Interviewer: What is the target, and where does the binder sit?

Designer: It is an auto-transporter adhesin head GIN domain-containing protein from the spotted fever group, possibly just one domain. An 88-residue minibinder pairs its second strand with a target strand and rests its first helix against a neighbouring helical patch. All structures and outcomes here are computed predictions, not laboratory measurements.

Interviewer: The target sequence is: MYTRLLLCTIIFLLSSCNRNEDDTQTNTPFKVAINAMGKDFQIETSNLNISQTLSSVESPNTATVTIEQSDLLYDSVNAIKDIFVLSFDNSKWVIQGRRTLYRCHHDRGSHQFSSALCK

The starting binder is: NPIPTGLRVEVEINPETGGVIIKLEVTARPSTPESARLIQELLEIANQILEILQRDPYSIDTDPRVRELFREFERVARELREAERRAQ

Co-folded model of the target and the binder:
């Protein structure tokens, strides 16, 4: 009666059993935010910069995704920055808030990112 | 004009808060539907890198899957630059 042989198998199976926990973390804040931008957000000519910040290395529960489109060909708007705040809720990332900021061309409004529209 | 295309990934841990910044910069400029499709491929590769890094941020330098994904990104980025050149 030797459960020790099963212990060696259990160590191998522990790796297998942990695979089910990975299924509860199938999305990323990055992908959720990109999907919220819509499927056509990259049609307009712009420089794209996307950054993601998590609340911690282990068990993160909040995230920020920033999507910046710069060198826009609009008359008054030089860049748009969308800031998404996400929370980890029921095993997936969910958008909790979205803020859109604008940076204007010279003499068309703010030269720093702000919520004020450009003229 | 040539369209800049690039990927930069930085991992920064804030020692005061324990927060992690995974800064991924995808630089691209679509001009055609074909180029837009290639950018979607670039964003998907970037997401696969992030899936690995959000489980283990320190794998950026050590995991061969991350290194292969960087190579794949560069290959698709070259295809995008070629597609943009042809569209001019």
């Amino acid at each position: 009666m030797y459960t020790r042989l099963l212990l060696c198998t259990i160590i191998f199976l522990l790796s297998s059993c942990n695979r089910n926990e990975d299924d509860t973390q199938t999305n990323t804040p990055f992908k959720v935010a990109i999907n919220a931008m819509g499927k056509d957000f990259q049609i307009e000519t712009s420089n794209l910069n996307i950054s993601q910040t998590l609340s911690s290395v282990e068990s993160p529960n909040t995230a920020t995704v920033t999507i910046e489109q710069s060198d826009l060909l609009y008359d008054s708007v030089n860049a748009i920055k969308d800031i998404f705040v996400l929370s980890f809720d029921n095993s997936k990332w969910v958008i909790q808030g979205r803020r859109t900021l604008y940076r204007c061309h010279h003499d068309r409004g703010s030269h720093q990112f702000s919520s004020a529209l450009c003229k | 004009n040539p369209i800049p295309t690039g990927l930069r990934v930085e991992v920064e841990i804030n020692p005061e808060t324990g927060g992690v910044i995974i800064k991924l910069e995808v630089t691209a400029r679509p001009s055609t539907p074909e180029s837009a499709r290639l950018i979607q491929e670039l964003l998907e590769i970037a997401n696969q890198i992030l899936e690995i890094l959000q489980r283990d941020p320190y794998s950026i330098d050590t995991d061969p899957r991350v290194r292969e994904l960087f190579r794949e990104f560069e290959r698709v980025a070259r295809e995008l630059r070629e597609a943009e050149r042809r569209a001019q």

What does the binder change L50R do?

Designer: L50, in the first helix, leans against target F30. With arginine, predicted binding is much weaker. No reliable arrangement of the complex emerges, perhaps because a charge is poorly tolerated beside that aromatic ring.

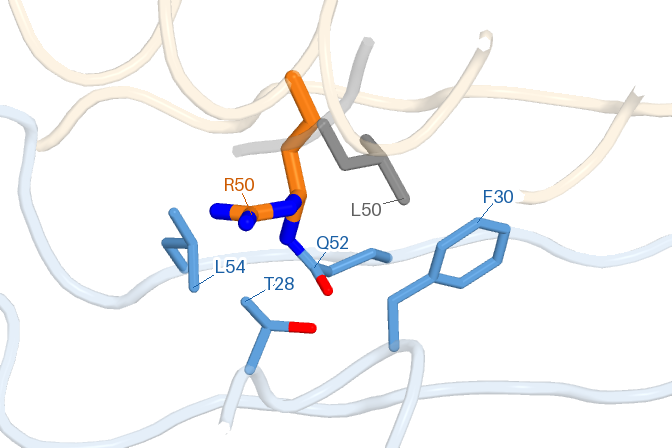
L50R, with the old side chain gray, the new one orange, and target T28, F30, Q52 and L54 blue. The close-ups each come from a single predicted structure, whose polar contacts are dashed; the text counts only contacts that most of the models share.

Interviewer: And L50A?

Designer: Trimming that leucine leaves predicted binding about the same. Alanine only grazes target T28 and F30, while the binder resettles with new backbone hydrogen bonds along its strand, which may compensate. The start remains the incumbent, the best design so far.

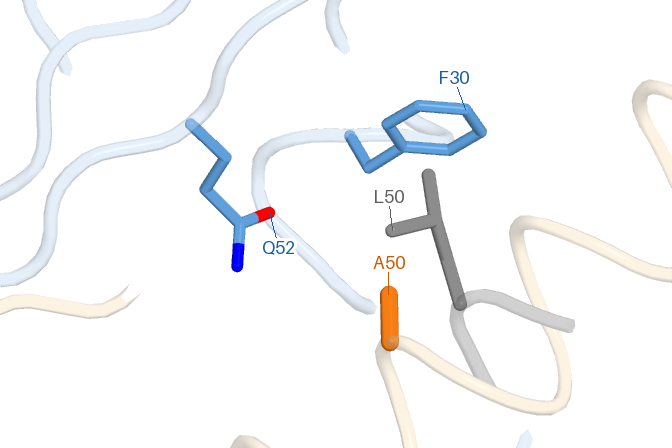
L50A beside target F30 and Q52.

Interviewer: What about A28L together with L50Y?

Designer: Binder A28, in the second strand, skims target S46, N47 and L48, while L50 meets target F30. The pair is predicted to impair binding. Leucine contacts target L48, and tyrosine reaches target F30 and Q52 and hydrogen-bonds to the I50 backbone. However, binder R29 loses its hydrogen bond to target N47 and salt bridge to target D71. This design cannot separate the two changes.

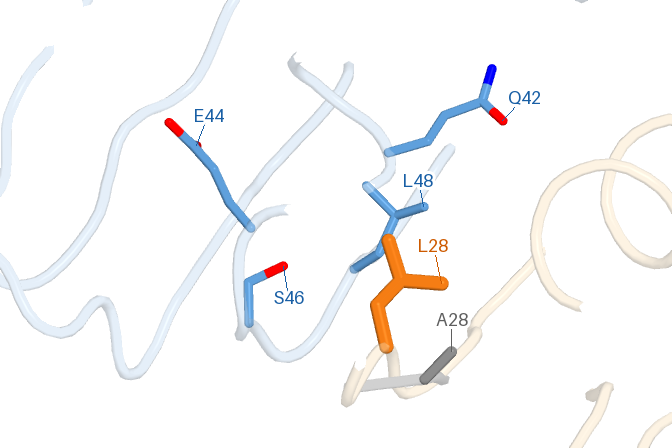
A28L with target Q42, E44, S46 and L48.

Interviewer: How does N47M fare?

Designer: The binder's N47, in the first helix, hydrogen-bonds to target T28 and lies against F30 and K31. Methionine is predicted to destabilize the complex greatly. No dependable placement results, plausibly because methionine cannot replace that polar bond.

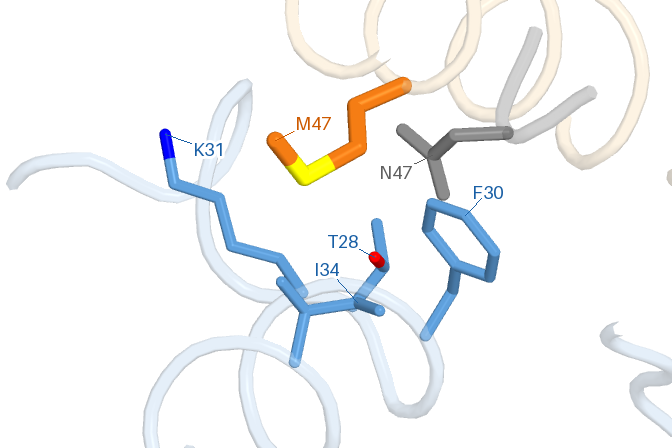
N47M near target T28, F30, K31 and I34.

Interviewer: And N47W?

Designer: This replaces the same partner of target T28, and predicted binding is far weaker. Tryptophan still touches target F30 and K31 but lacks the hydrogen bond, suggesting that bulk is no substitute.

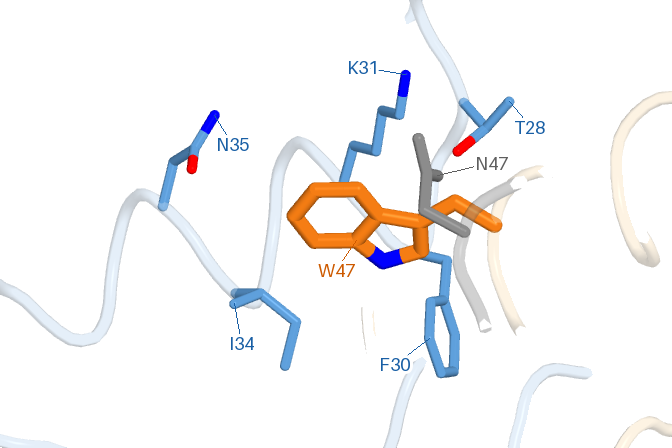
N47W among target T28, F30, K31, I34 and N35.

Interviewer: What does A28L do alone?

Designer: The alanine lightly brushes the target strand, and replacing it leaves predicted binding essentially level. Leucine meets target L48 through both side chain and backbone, while binder R29 loses its salt bridge. The earlier pair's setback therefore points to L50Y, alone or in combination.

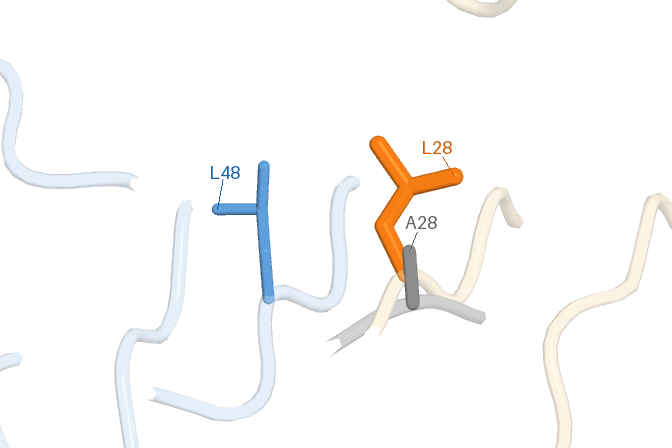
A28L beside target L48, with the old binder overlaid on the new pose.

Interviewer: What about E51P?

Designer: Binder E51, in the first helix, rests against target T28. Proline is predicted to impair binding. It scarcely reaches that threonine, the binder moves, and its R29 loses both polar links. Proline lacks a backbone NH and probably distorts the helix.

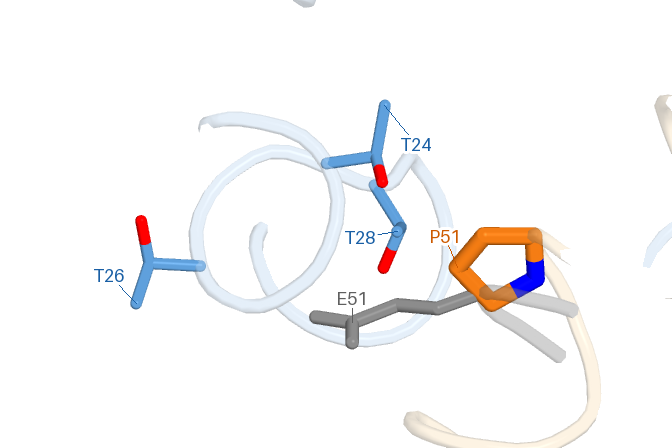
E51P with target T24, T26 and T28.

Interviewer: And N47V?

Designer: The asparagine bonded to target T28 is replaced, and predicted binding is much weaker. Valine keeps contact with target F30 and K31, but binder L43 leaves target I34 and binder A46 leaves target F30. The missing hydrogen bond may help seat the helix.

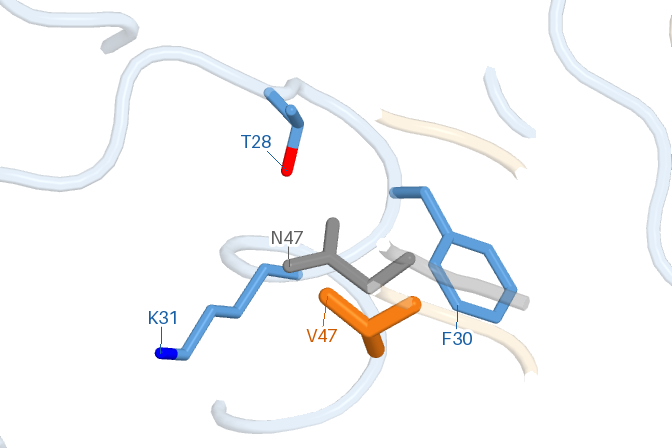
N47V near target T28, F30 and K31.

Interviewer: How about N47T?

Designer: Exchanging that asparagine beside target T28, F30 and K31 is predicted to destabilize the complex, though less severely than the other replacements. Threonine retains only the target K31 contact. It is polar, but perhaps too short to reproduce the hydrogen bond.

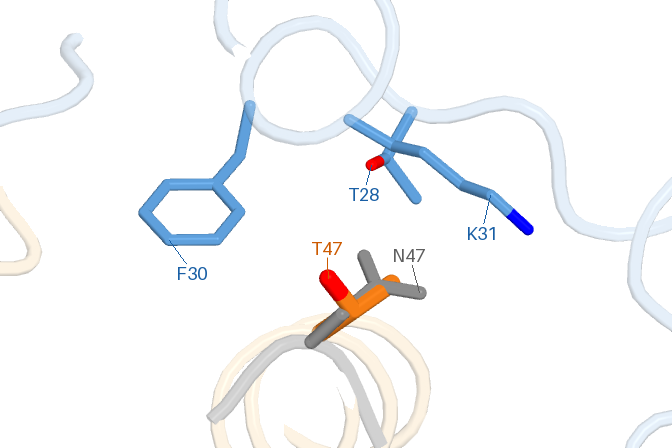
N47T with target T28, F30 and K31, the old binder superimposed on the new pose.

Interviewer: What happens with A46D?

Designer: Binder A46, in the first helix, sits against target F30. Predicted binding is weaker. Aspartate still meets the ring, but the binder shifts and its L24 loses that contact. A carboxylate likely suits this nonpolar patch poorly.

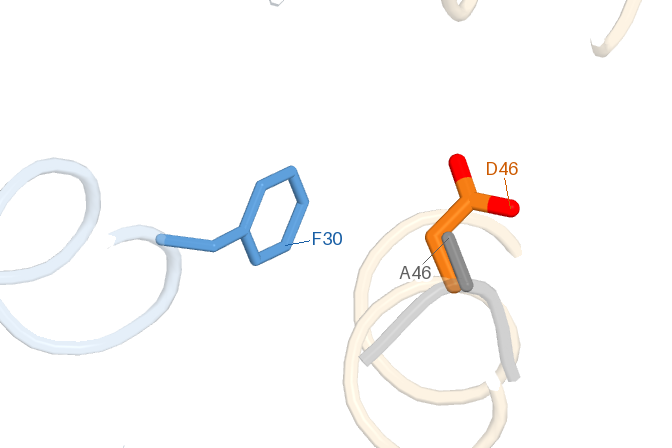
A46D beside target F30.

Interviewer: And R67A?

Designer: R67, in the binder's third helix, has no lasting contact with the target. Alanine is predicted to improve binding, so this design becomes the incumbent. It makes no lasting contact either, and binder R29 loses its hydrogen bond and salt bridge. The contacts do not explain the gain.

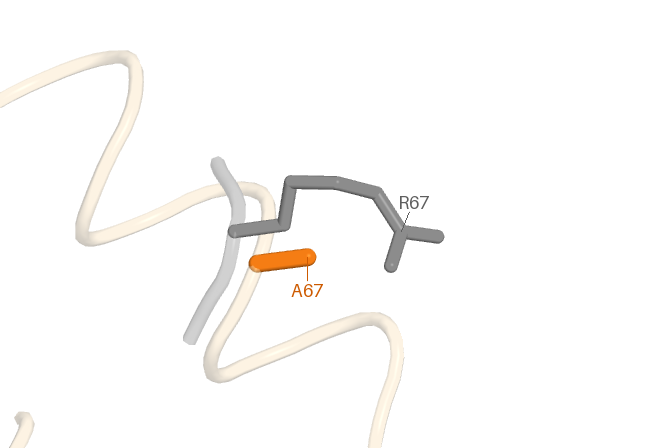
R67A, with no target residue near enough to draw.

Interviewer: What does T27F do on that background?

Designer: Binder T27, in the second strand, grazes target L48 and N49. Predicted binding hardly moves, and the incumbent stays. Phenylalanine lies against target N47, a polar partner that probably offers a ring little.

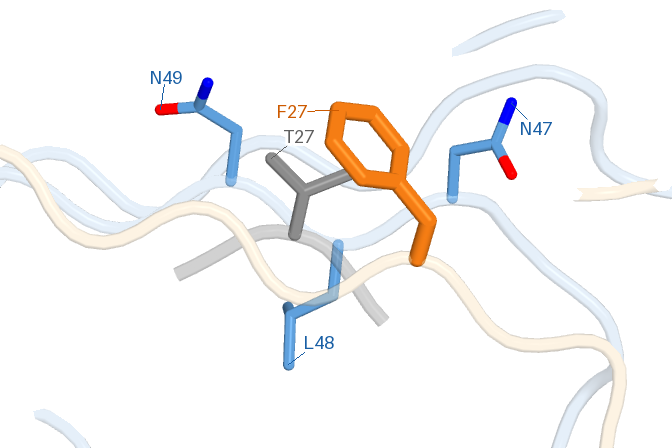
T27F with target N47, L48 and N49.

Interviewer: And L24I?

Designer: Binder L24 reaches from the same strand to target F30. The change is predicted to be neutral and is not kept. Isoleucine preserves that contact, likely because it is similarly sized and hydrophobic. Contacts added elsewhere bring no clear benefit.

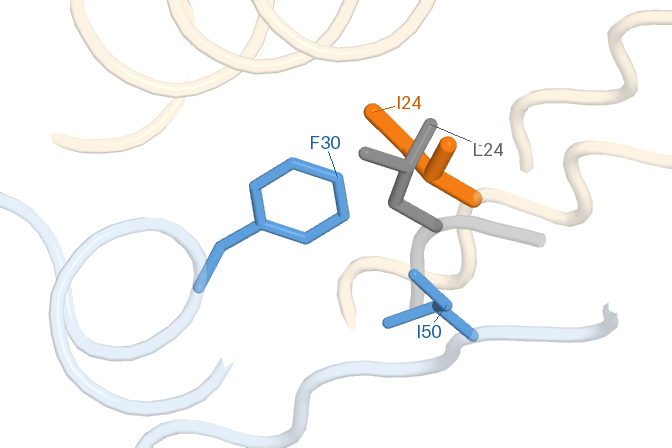
L24I beside target F30 and I50.

Interviewer: What about P30W?

Designer: In the incumbent, P30 lies further along that strand, touching target I43. Tryptophan is predicted to stabilize the complex and is carried forward. It contacts target Q42 and L48 and hydrogen-bonds to the E44 backbone. The binder repositions, its I22 and L24 forming backbone bonds with target L54 and Q52. Both the added surface and the strand pairing may contribute.

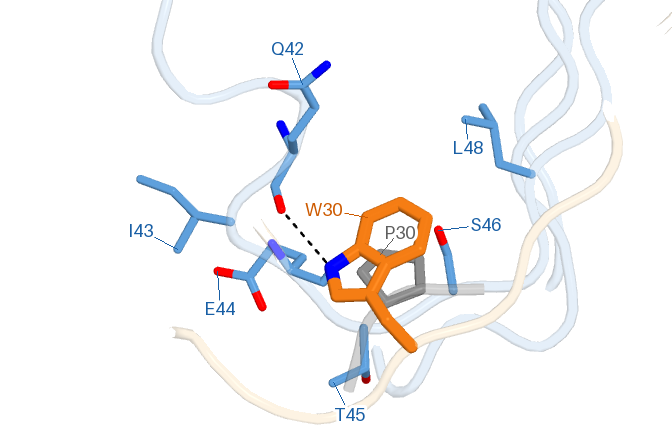
P30W with target Q42 through S46 and L48, the old binder overlaid on the new pose.

Interviewer: How do W30V and S59A fare together?

Designer: Binder W30 touches target Q42, E44 and L48, while S59, in the binder's second helix, has no persistent target partner. Predicted binding is stronger, making this the incumbent. Valine forms a backbone hydrogen bond with target S46, binder R29 and L43 gain contacts with target S46 and Q42, and A59 stays unengaged. Valine's preference for strands may help, but neither change can be credited alone.

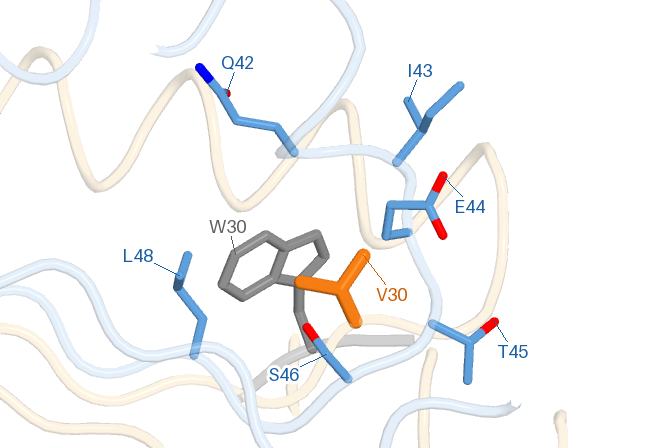
W30V with target Q42 through S46 and L48.

Interviewer: And Y58V?

Designer: Binder Y58, in the second helix, makes no consistent target contact. Predicted binding is about unchanged, so the incumbent stands. Valine finds no partner either, which probably explains the indifference.

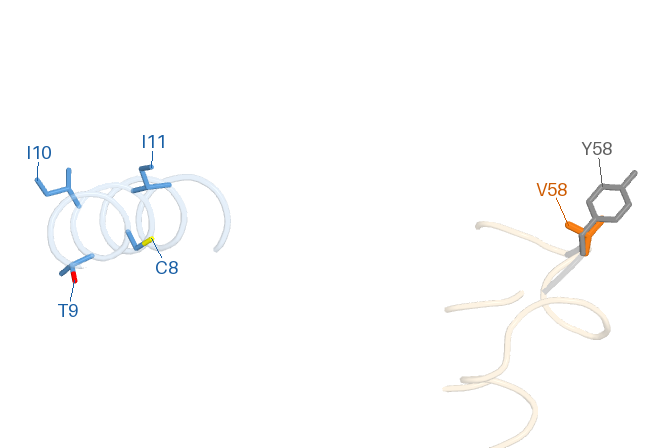
Y58V with target C8, T9, I10 and I11.

Interviewer: What does I60M do?

Designer: Binder I60, in the same helix, also lacks a regular target partner. Methionine leaves predicted binding similar and is not kept. The binder's placement changes, but this position still appears peripheral.

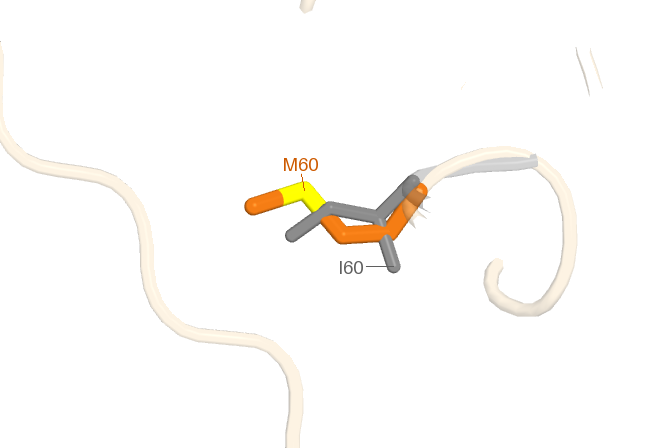
I60M, with the old binder overlaid on the new pose and no target residue close enough to show.

Interviewer: Which design is best overall?

Designer: The one carrying P30V, S59A and R67A. Its predicted binding is far stronger than the start's, and its interface is modelled with confidence.

Its sequence is: NPIPTGLRVEVEINPETGGVIIKLEVTARVSTPESARLIQELLEIANQILEILQRDPYAIDTDPRVAELFREFERVARELREAERRAQ

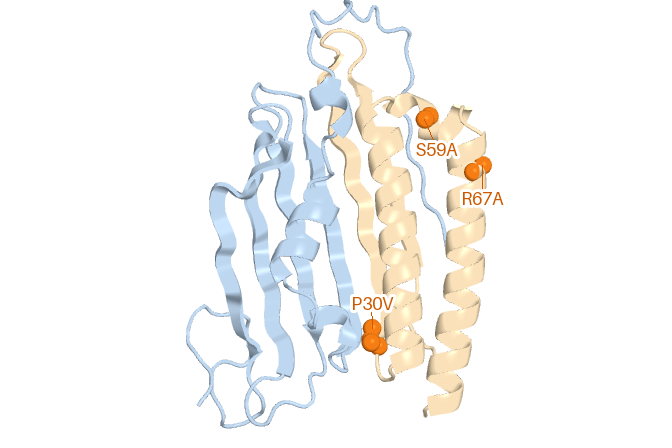
The final complex, with the target pale blue, the binder pale orange, and side chains that differ from the start as orange spheres.

Interviewer: What does this target want from a binder?

Designer: The predictions favor an extended strand pairing, with binder V20, I22, L24, V26, A28 and V30 making backbone bonds along the target from S56 to S46. At binder position 30, tryptophan outranks proline, and valine does better still when accompanied by S59A.

They also favor a nonpolar cradle for target F30, built from binder L24, V26, L43, A46 and L50. Isoleucine at 24 and alanine at 50 are tolerated. Beside that cradle, binder position 47 prefers asparagine, hydrogen-bonded to target T28, over every replacement tried. Away from the interface, alanine is favored over arginine at binder position 67, for unclear reasons.

The predictions argue against aspartate at binder position 46, arginine and probably tyrosine at 50, and proline at 51 in the contacting helix.